# Variants of a minibinder against a Nocardioides thiamine-binding protein domain-containing protein

The target was a thiamine-binding protein domain-containing protein from Nocardioides.

Target sequence: MIVAMSISPGTADETGSVSEAVAAAVRVVKESGLPYELNSMFTNIEGEWDEVMAVVKQAVDVVTAVSPRVGLVLKADIRPGWDGQLTAKVERVERLLEG

Starting binder sequence: GLEQKLRNEIRRFIERFPRKVKAILSLRQEVIEAIKEVERLAKEGKDGGELRRKQISLIIKIALLNSRISVLITFIKVSFRKFANLIQQIANNN

Structure prediction before any mutation:
């Protein structure tokens, strides 16, 4: 599956702690070893259902450790038994543009 | 085939599991060091932005440590489900 995740802290960043927590949430995704991509709006993560959802939960938990309120937006594309979809979509478009 | 997929999943588990454990132990050590730093600043009577910033950084490190442990547990569960699934598919193909 592929998930697009956006985490929004609900508190002001008085001491840089909110920014540090958001950076730590991205670190959770990076350290999971799952294929991921950052863009201006979302963090995209690919993997098995339980793997991806555990990473999402832990990324949120890191932010809730210092923010009393957190907004979460998820969009999921669920294709059982498929993998490499995050990279394959980009590579396919790139081949078409070249050819 | 199915047997090669199973071998690949077992190899992935054997290669990644020790690295995940090592990452947990490394972060545990960072937490221990962060606790000592917060204790030192508190003993010196620091109460401004530096002590508070270090306390929050410690809280984030503890949350990251819990995260790494939970990810390891999920990695084990998902790997076991993949092994069981592939073993069953191989058995069904005789």
């Amino acid at each position: 599956m592929i998930v697009a995740m956006s985490i929004s802290p609900g508190t002001a960043d008085e001491t840089g702690s909110v920014s540090e927590a958001v950076a730590a949430a991205v670190r959770v995704v990076k350290e999971s070893g799952l294929p991921y991509e950052l863009n201006s709006m979302f963090t995209n993560i690919e993997g098995e259902w339980d793997e991806v959802m555990a990473v999402v939960k832990q990324a949120v938990d890191v932010v809730t450790a210092v923010s009393p309120r957190v907004g979460l937006v998820l969009k999921a594309d669920i294709r059982p038994g498929w993998d490499g979809q995050l990279t394959a979509k980009v590579e396919r478009v790139e081949r078409l543009l070249e050819g | 085939g199915l047997e090669q997929k199973l071998r690949n999943e077992i190899r992935r588990f054997i290669e990644r599991f020790p690295r995940k454990v090592k990452a947990i132990l490394s972060l545990r050590q960072e937490v221990i060091e962060a606790i000592k730093e917060v204790e030192r600043l508190a003993k010196e009577g620091k109460d401004g932005g530096e002590l508070r910033r270090k306390q929050i950084s410690l809280i984030i490190k503890i949350a990251l440590l819990n995260s790494r442990i939970s990810v390891l547990i999920t990695f084990i569960k998902v790997s076991f489900r993949k092994f069981a699934n592939l073993i069953q598919q191989i058995a069904n193909n005789n």

All structures and changes in binding were computed, and none was confirmed by measurement.

## Round 1: R12K

Judged against the starting design, R12K conferred no predicted change in binding. Neither arginine nor lysine at this position in the binder's first helix held a lasting contact with the target, and the swap kept the positive charge. The starting design remained the running best.

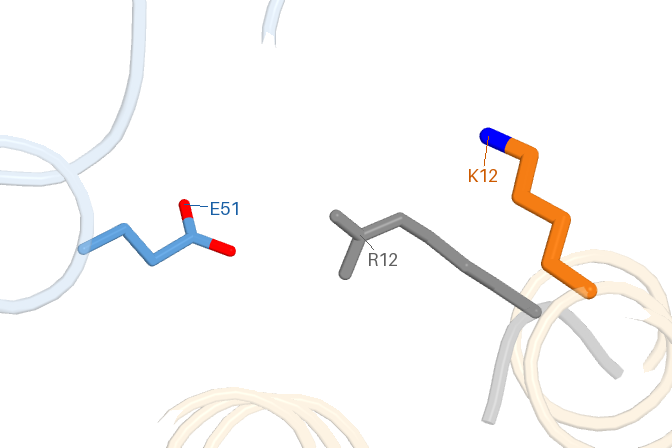
R12K near target E51, with the old side chain in gray, the new one in orange and the target residue in blue. Throughout, dashed lines are the polar contacts of just the one model drawn; the description keeps to bonds found in a majority of the models.

## Round 2: S67A

The next change was S67A, in the binder's second helix, and predicted binding improved greatly. Serine had rested against target Q58, while alanine kept that contact and also reached target V28. A small nonpolar side chain may have suited this spot beside a valine, since a hydroxyl is costly to bury without a hydrogen-bond partner. S67A was carried forward.

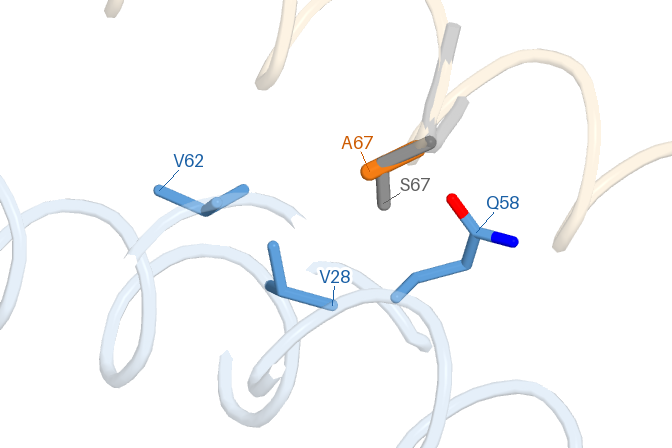
S67A with target V28, Q58 and V62.

## Round 3: K20Q and S70K

Relative to the running best, the variant with K20Q and S70K was predicted to bind better. In the first helix, Q20 kept the lysine's hydrogen bond to the backbone of target S32. In the second, K70 lay against target Q58 as the serine had.

The differences appeared elsewhere. Binder R16 gained a hydrogen bond to the backbone of target S32 and contact with target G33, and binder E30 formed a salt bridge with target R27. Binder I56, I59 and A67 lost their contacts with target S17, A65 and V28, respectively. Closer engagement of the first helix may have outweighed those losses, but neither change could be credited alone. Both were carried forward.

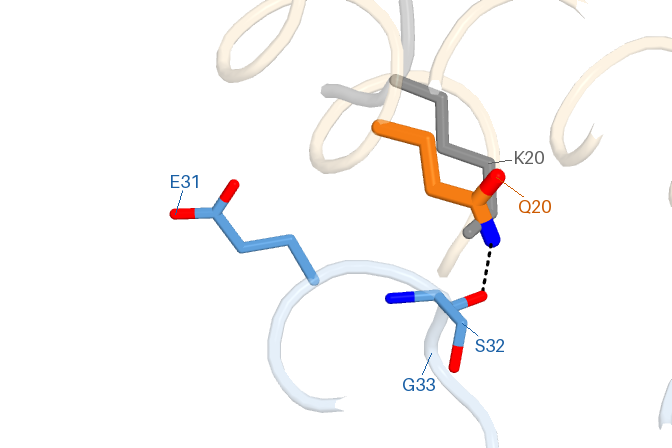
K20Q with target E31, S32 and G33.

## Round 4: R68L

Predicted binding under R68L was greatly improved. The arginine, in the second helix, had formed a salt bridge with target E31. Leucine gave that up, stayed against E31 and added contact with target V28. In the first helix, binder R16 gained a salt bridge with target E51, while binder Q20 and A23 settled against target S32 and E31. Binder R16 lost a hydrogen bond to the backbone of target G33, and binder A63 lost contact with target V62.

Covering the target's valine with a nonpolar side chain was probably worth more than the old charge pair, and the shorter residue may have let the first helix sit closer. R68L was carried forward.

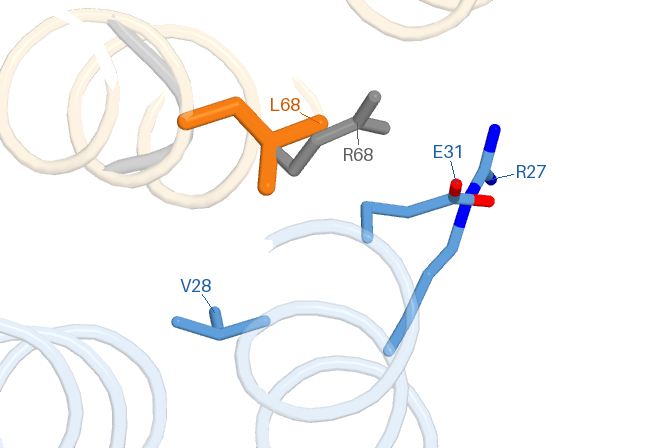
R68L with target R27, V28 and E31.

## Round 5: L27A

On a quick pass, L27A seemed neutral for predicted binding. Binder L27, in the first helix, had only grazed target R27, and alanine did the same, so the larger side chain had probably contributed little. Binder I56 and I60 gained contacts with target V66 and S17, and binder K61 formed a salt bridge with target E20, without a net benefit. The change was not kept.

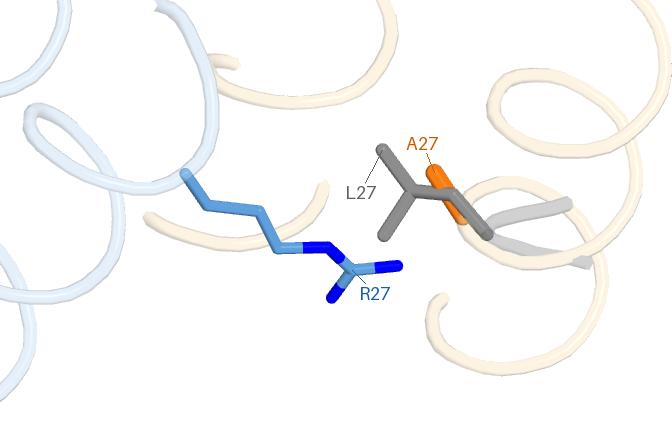
Binder change L27A with target R27.

## Round 6: N8E and R81K

Per the model, N8E with R81K probably did not alter affinity. Binder position 8, in the first helix, had no persistent target contact with either residue. In the second helix, R81 had formed a salt bridge with target D50, which the shorter lysine did not maintain. That suggested the bridge mattered little, although its loss was not tested alone. Neither change was kept.

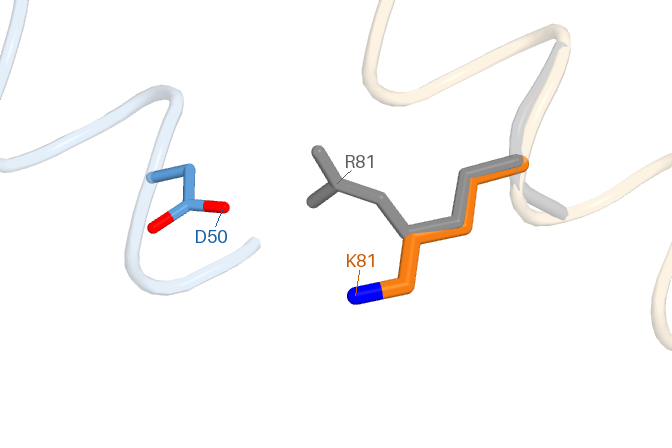
R81K with target D50.

## Round 7: G1S

Judged against the running best, G1S conferred no change in computed binding. The residue sat in a loop at the binder's N terminus, where neither glycine nor serine engaged the target. The running best stood.

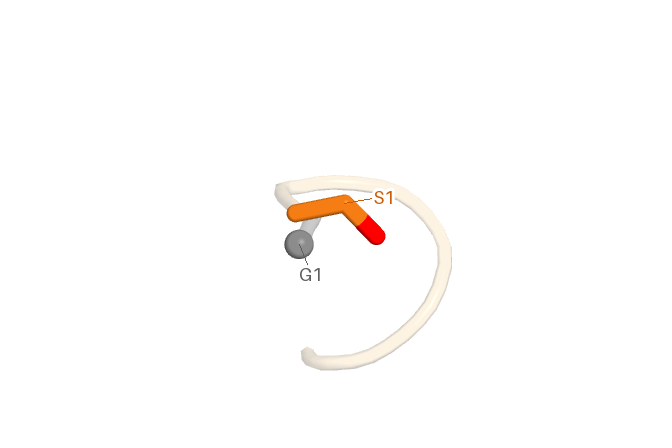
G1S, with no target residue close enough to be drawn.

## Round 8: A67S

The change examined here was A67S, a return to the starting residue, and predicted binding held. Serine kept alanine's contact with target Q58 and added hydrogen bonds to its side chain and backbone.

Those bonds had been absent from the starting design, where replacing serine brought a large gain. In the altered interface the hydroxyl had partners, which may have repaid the cost of burying it. The value of a residue at this position thus seemed to depend on its surroundings. The running best kept A67.

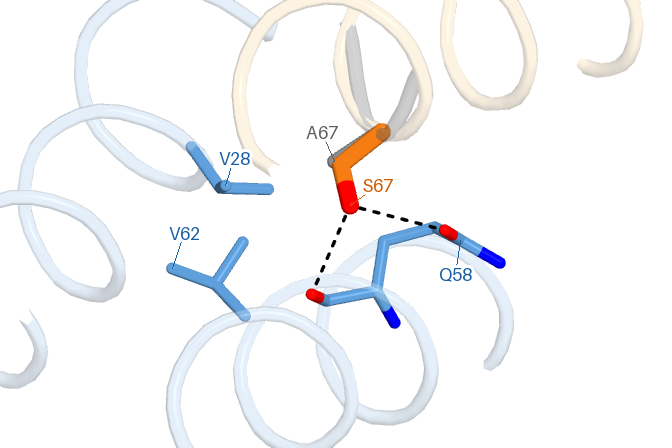
A67S with target V28, Q58 and V62.

## Round 9: R16I and L27D

Relative to the running best, the first-helix pair R16I and L27D was predicted to bind about the same. Isoleucine still touched target G33 but lacked the arginine's hydrogen bond to the backbone of target S32 and its salt bridge with target E51. Binder D27 formed a salt bridge with target R27, which leucine had only brushed.

Binder E30 lost its own bridge to target R27, and binder Q20 lost its packing against target S32. Binder K82 and K61 paired with target E51 and E20, and binder I60 reached target S17. The target's charged residues appeared largely to have traded partners, which could explain the even result. Neither change was kept.

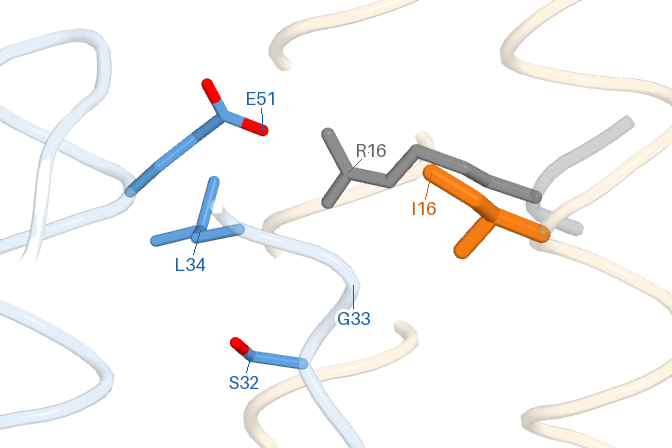
R16I with target S32, G33, L34 and E51.

## Round 10: R53N and F75H

Predicted binding under R53N and F75H, both in the second helix, was preserved. Binder R53 had skimmed target T15, S17 and E20, whereas asparagine skimmed only T15. Binder F75 had made marginal contact with target E51, while histidine lay against it and formed a hydrogen bond. Binder A63 also regained target V62. The new hydrogen bond may have done little more than replace one to water. The running best was unchanged.

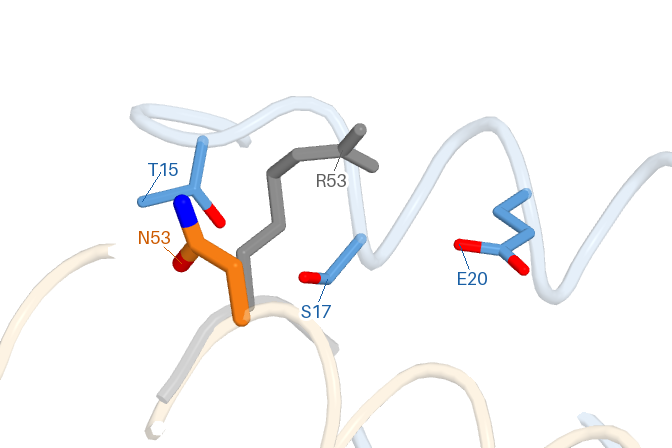
R53N with target T15, S17 and E20.

## Round 11: V78N

A quick look at V78N showed no apparent effect on modelled binding. Valine, late in the second helix, had touched target E48 and E51. Asparagine kept only E51, and binder T74 lost contact with target D50. This acidic patch seemed to have no particular need for a nonpolar side chain. The running best kept V78.

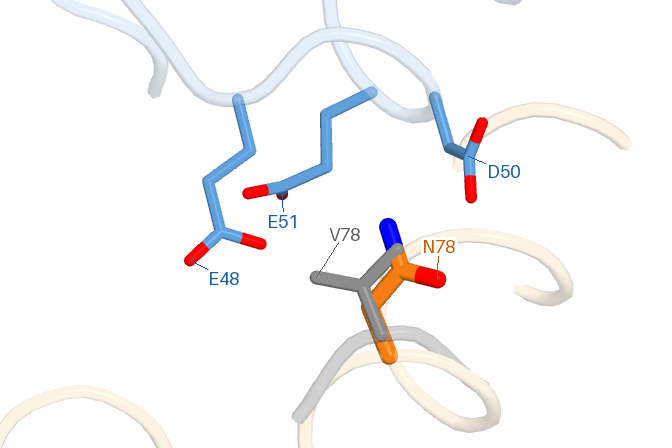
V78N with target E48, D50 and E51.

## Round 12: L27V and F75Y

Per the model, L27V with F75Y probably left affinity as it was. Valine at binder position 27 made the same faint contact with target R27 as leucine. Tyrosine at binder position 75 met target E51 more fully than phenylalanine had, and binder A63 regained target V62. As with histidine, closer contact from position 75 came with no evident advantage. Neither change was kept.

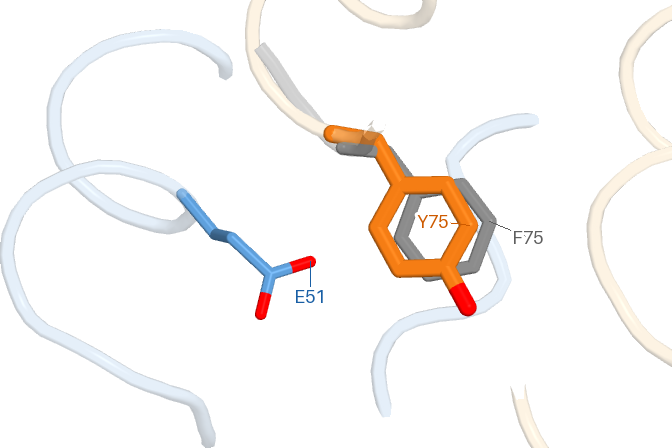
F75Y with target E51.

## Round 13: S57V and L64F

Judged against the running best, S57V with L64F, both in the second helix, conferred diminished predicted binding. Binder S57 had formed a hydrogen bond with target E20, but valine had no hydroxyl to offer and scarcely met the glutamate. Binder F64 contacted target A24, R27 and V28, as leucine had, and binder I60 gained target S17.

The lost hydrogen bond was one plausible cause, and a bulky, rigid ring in the leucine's space was another. The pairing left them unresolved, and both changes were dropped.

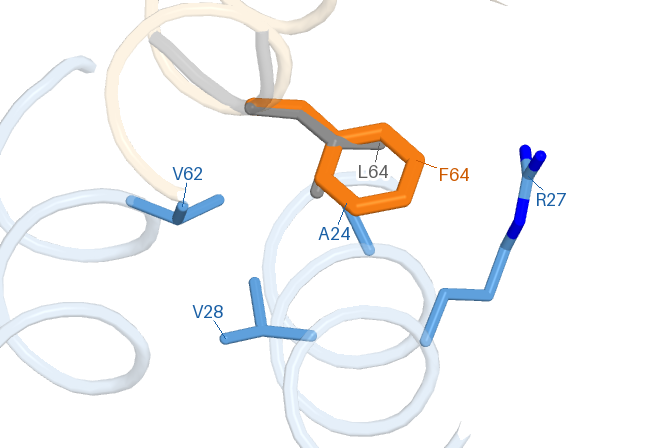
L64F with target A24, R27, V28 and V62.

## Round 14: K70H

This round concerned K70H, under which predicted binding held. Histidine lay against target Q58, as lysine and the original serine had. That contact seemed to tolerate quite different side chains and not to need the lysine's full positive charge. The running best kept K70.

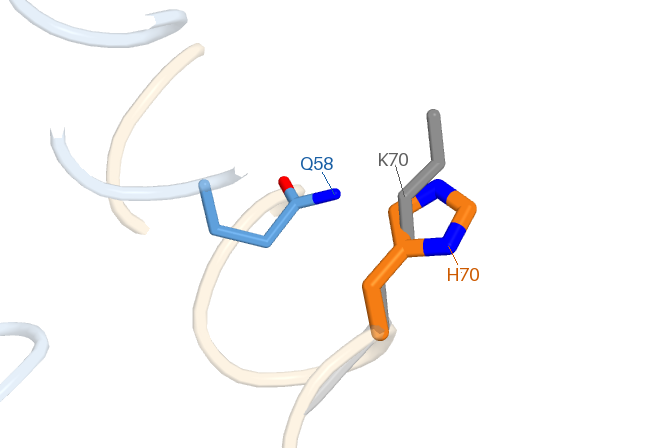
K70H with target Q58.

## Round 15: V71R

Relative to the running best, V71R was predicted to bind far worse. Valine, in the second helix, had nestled among target S32, V55 and Q58. Arginine stayed against S32 and formed a hydrogen bond with its backbone, but lost V55 and Q58. Binder R16 also lost its hydrogen bond to target S32, its contact with target G33 and its salt bridge with target E51. A new contact between binder I56 and target V66 did not compensate.

The long, charged side chain probably could not fit the valine's niche and displaced binder R16, by crowding or by charge repulsion. The change was dropped.

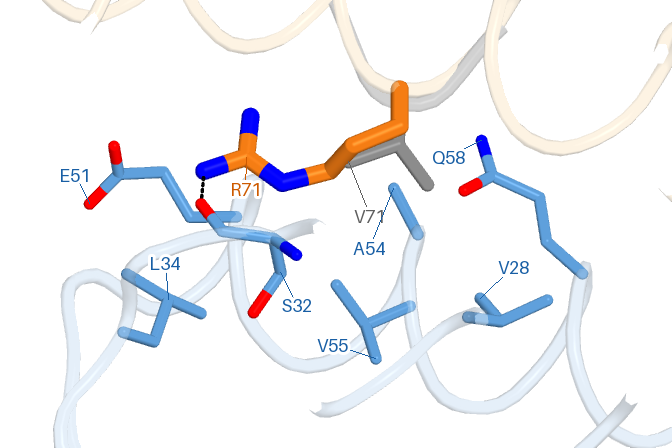
V71R with target V28, S32, L34, E51, A54, V55 and Q58.

## Round 16: R53K and I59Y

Computed binding under R53K and I59Y was preserved. Binder K53 formed a hydrogen bond with the backbone of target T15, a loop residue that arginine had only grazed. Further along the second helix, Y59 rested on target A65, which isoleucine had hardly reached. The added contacts did not explain the lack of a gain. Neither change was kept.

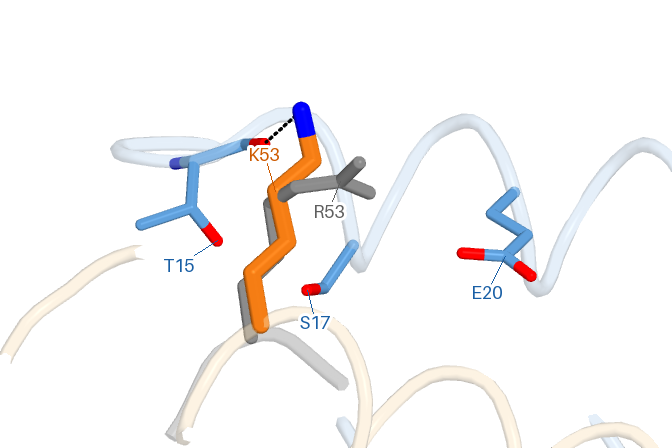
R53K with target T15, S17 and E20.

## Round 17: V78S

On a quick pass, V78S seemed binding-neutral in the prediction. Like asparagine, serine kept the contact with target E51 and lost that with target E48, while binder T74 again parted from target D50. The agreement suggested that the lost contacts were dispensable. The running best stood.

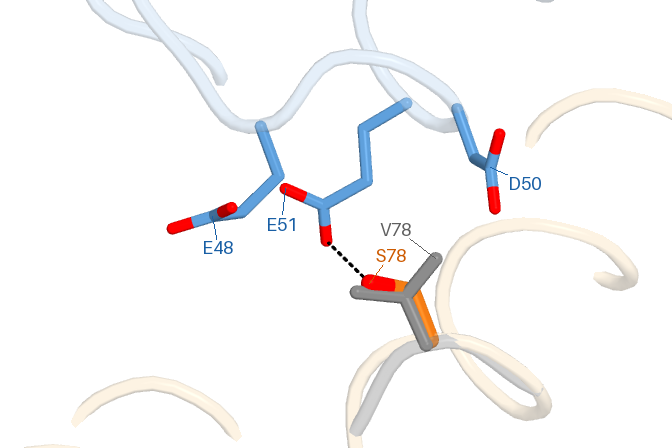
V78S with target E48, D50 and E51.

## The final design and what the target wanted

The best design overall carried K20Q, S67A, R68L and S70K. It was predicted to bind far better than the start, and its interface was modelled with confidence.

Final binder sequence: GLEQKLRNEIRRFIERFPRQVKAILSLRQEVIEAIKEVERLAKEGKDGGELRRKQISLIIKIALLNALIKVLITFIKVSFRKFANLIQQIANNN

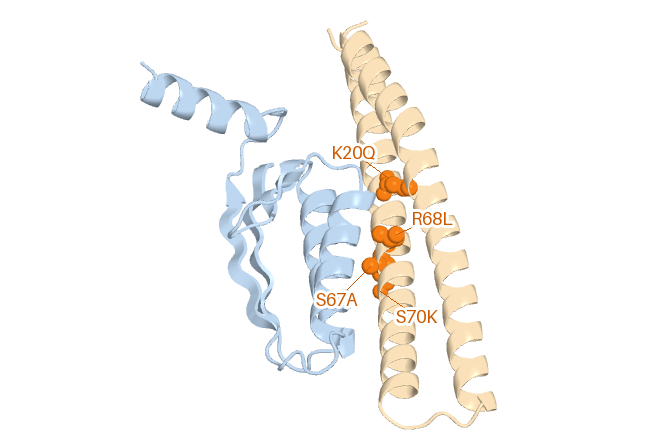
The whole final complex, with the target in pale blue, the binder in pale orange and the side chains that differ from the start as orange spheres.

The predictions favored compact, nonpolar side chains along the middle of the binder's second helix. Binder L68 covered target V28 and E31, binder V71 fitted among target S32, V55 and Q58, and binder L64 lay over target A24, R27 and V28. Binder I60, never varied, extended this strip to target E20, A21 and V66. At binder position 67, alanine was favored at first, and serine matched it in a setting where it formed hydrogen bonds with target Q58.

Polar contacts surrounded that strip. Binder R16 and Q20 formed hydrogen bonds with the backbone of target S32, and binder S57 with target E20. Salt bridges joined binder R12 and R16 to target E51, binder E30 to target R27, and binder R81 and K82 to target D50 and E48. Those that were disrupted appeared replaceable or dispensable. Binder positions 27, 53, 59, 75 and 78 accepted every substitution tried without gain, and position 70 took histidine as readily as lysine.

The predictions disfavored arginine at binder positions 68 and 71, even where it offered a salt bridge or a hydrogen bond, and also the combination of valine at 57 with phenylalanine at 64. Above all, they favored close aliphatic packing around target V28 and V55, with charged side chains left to the rim.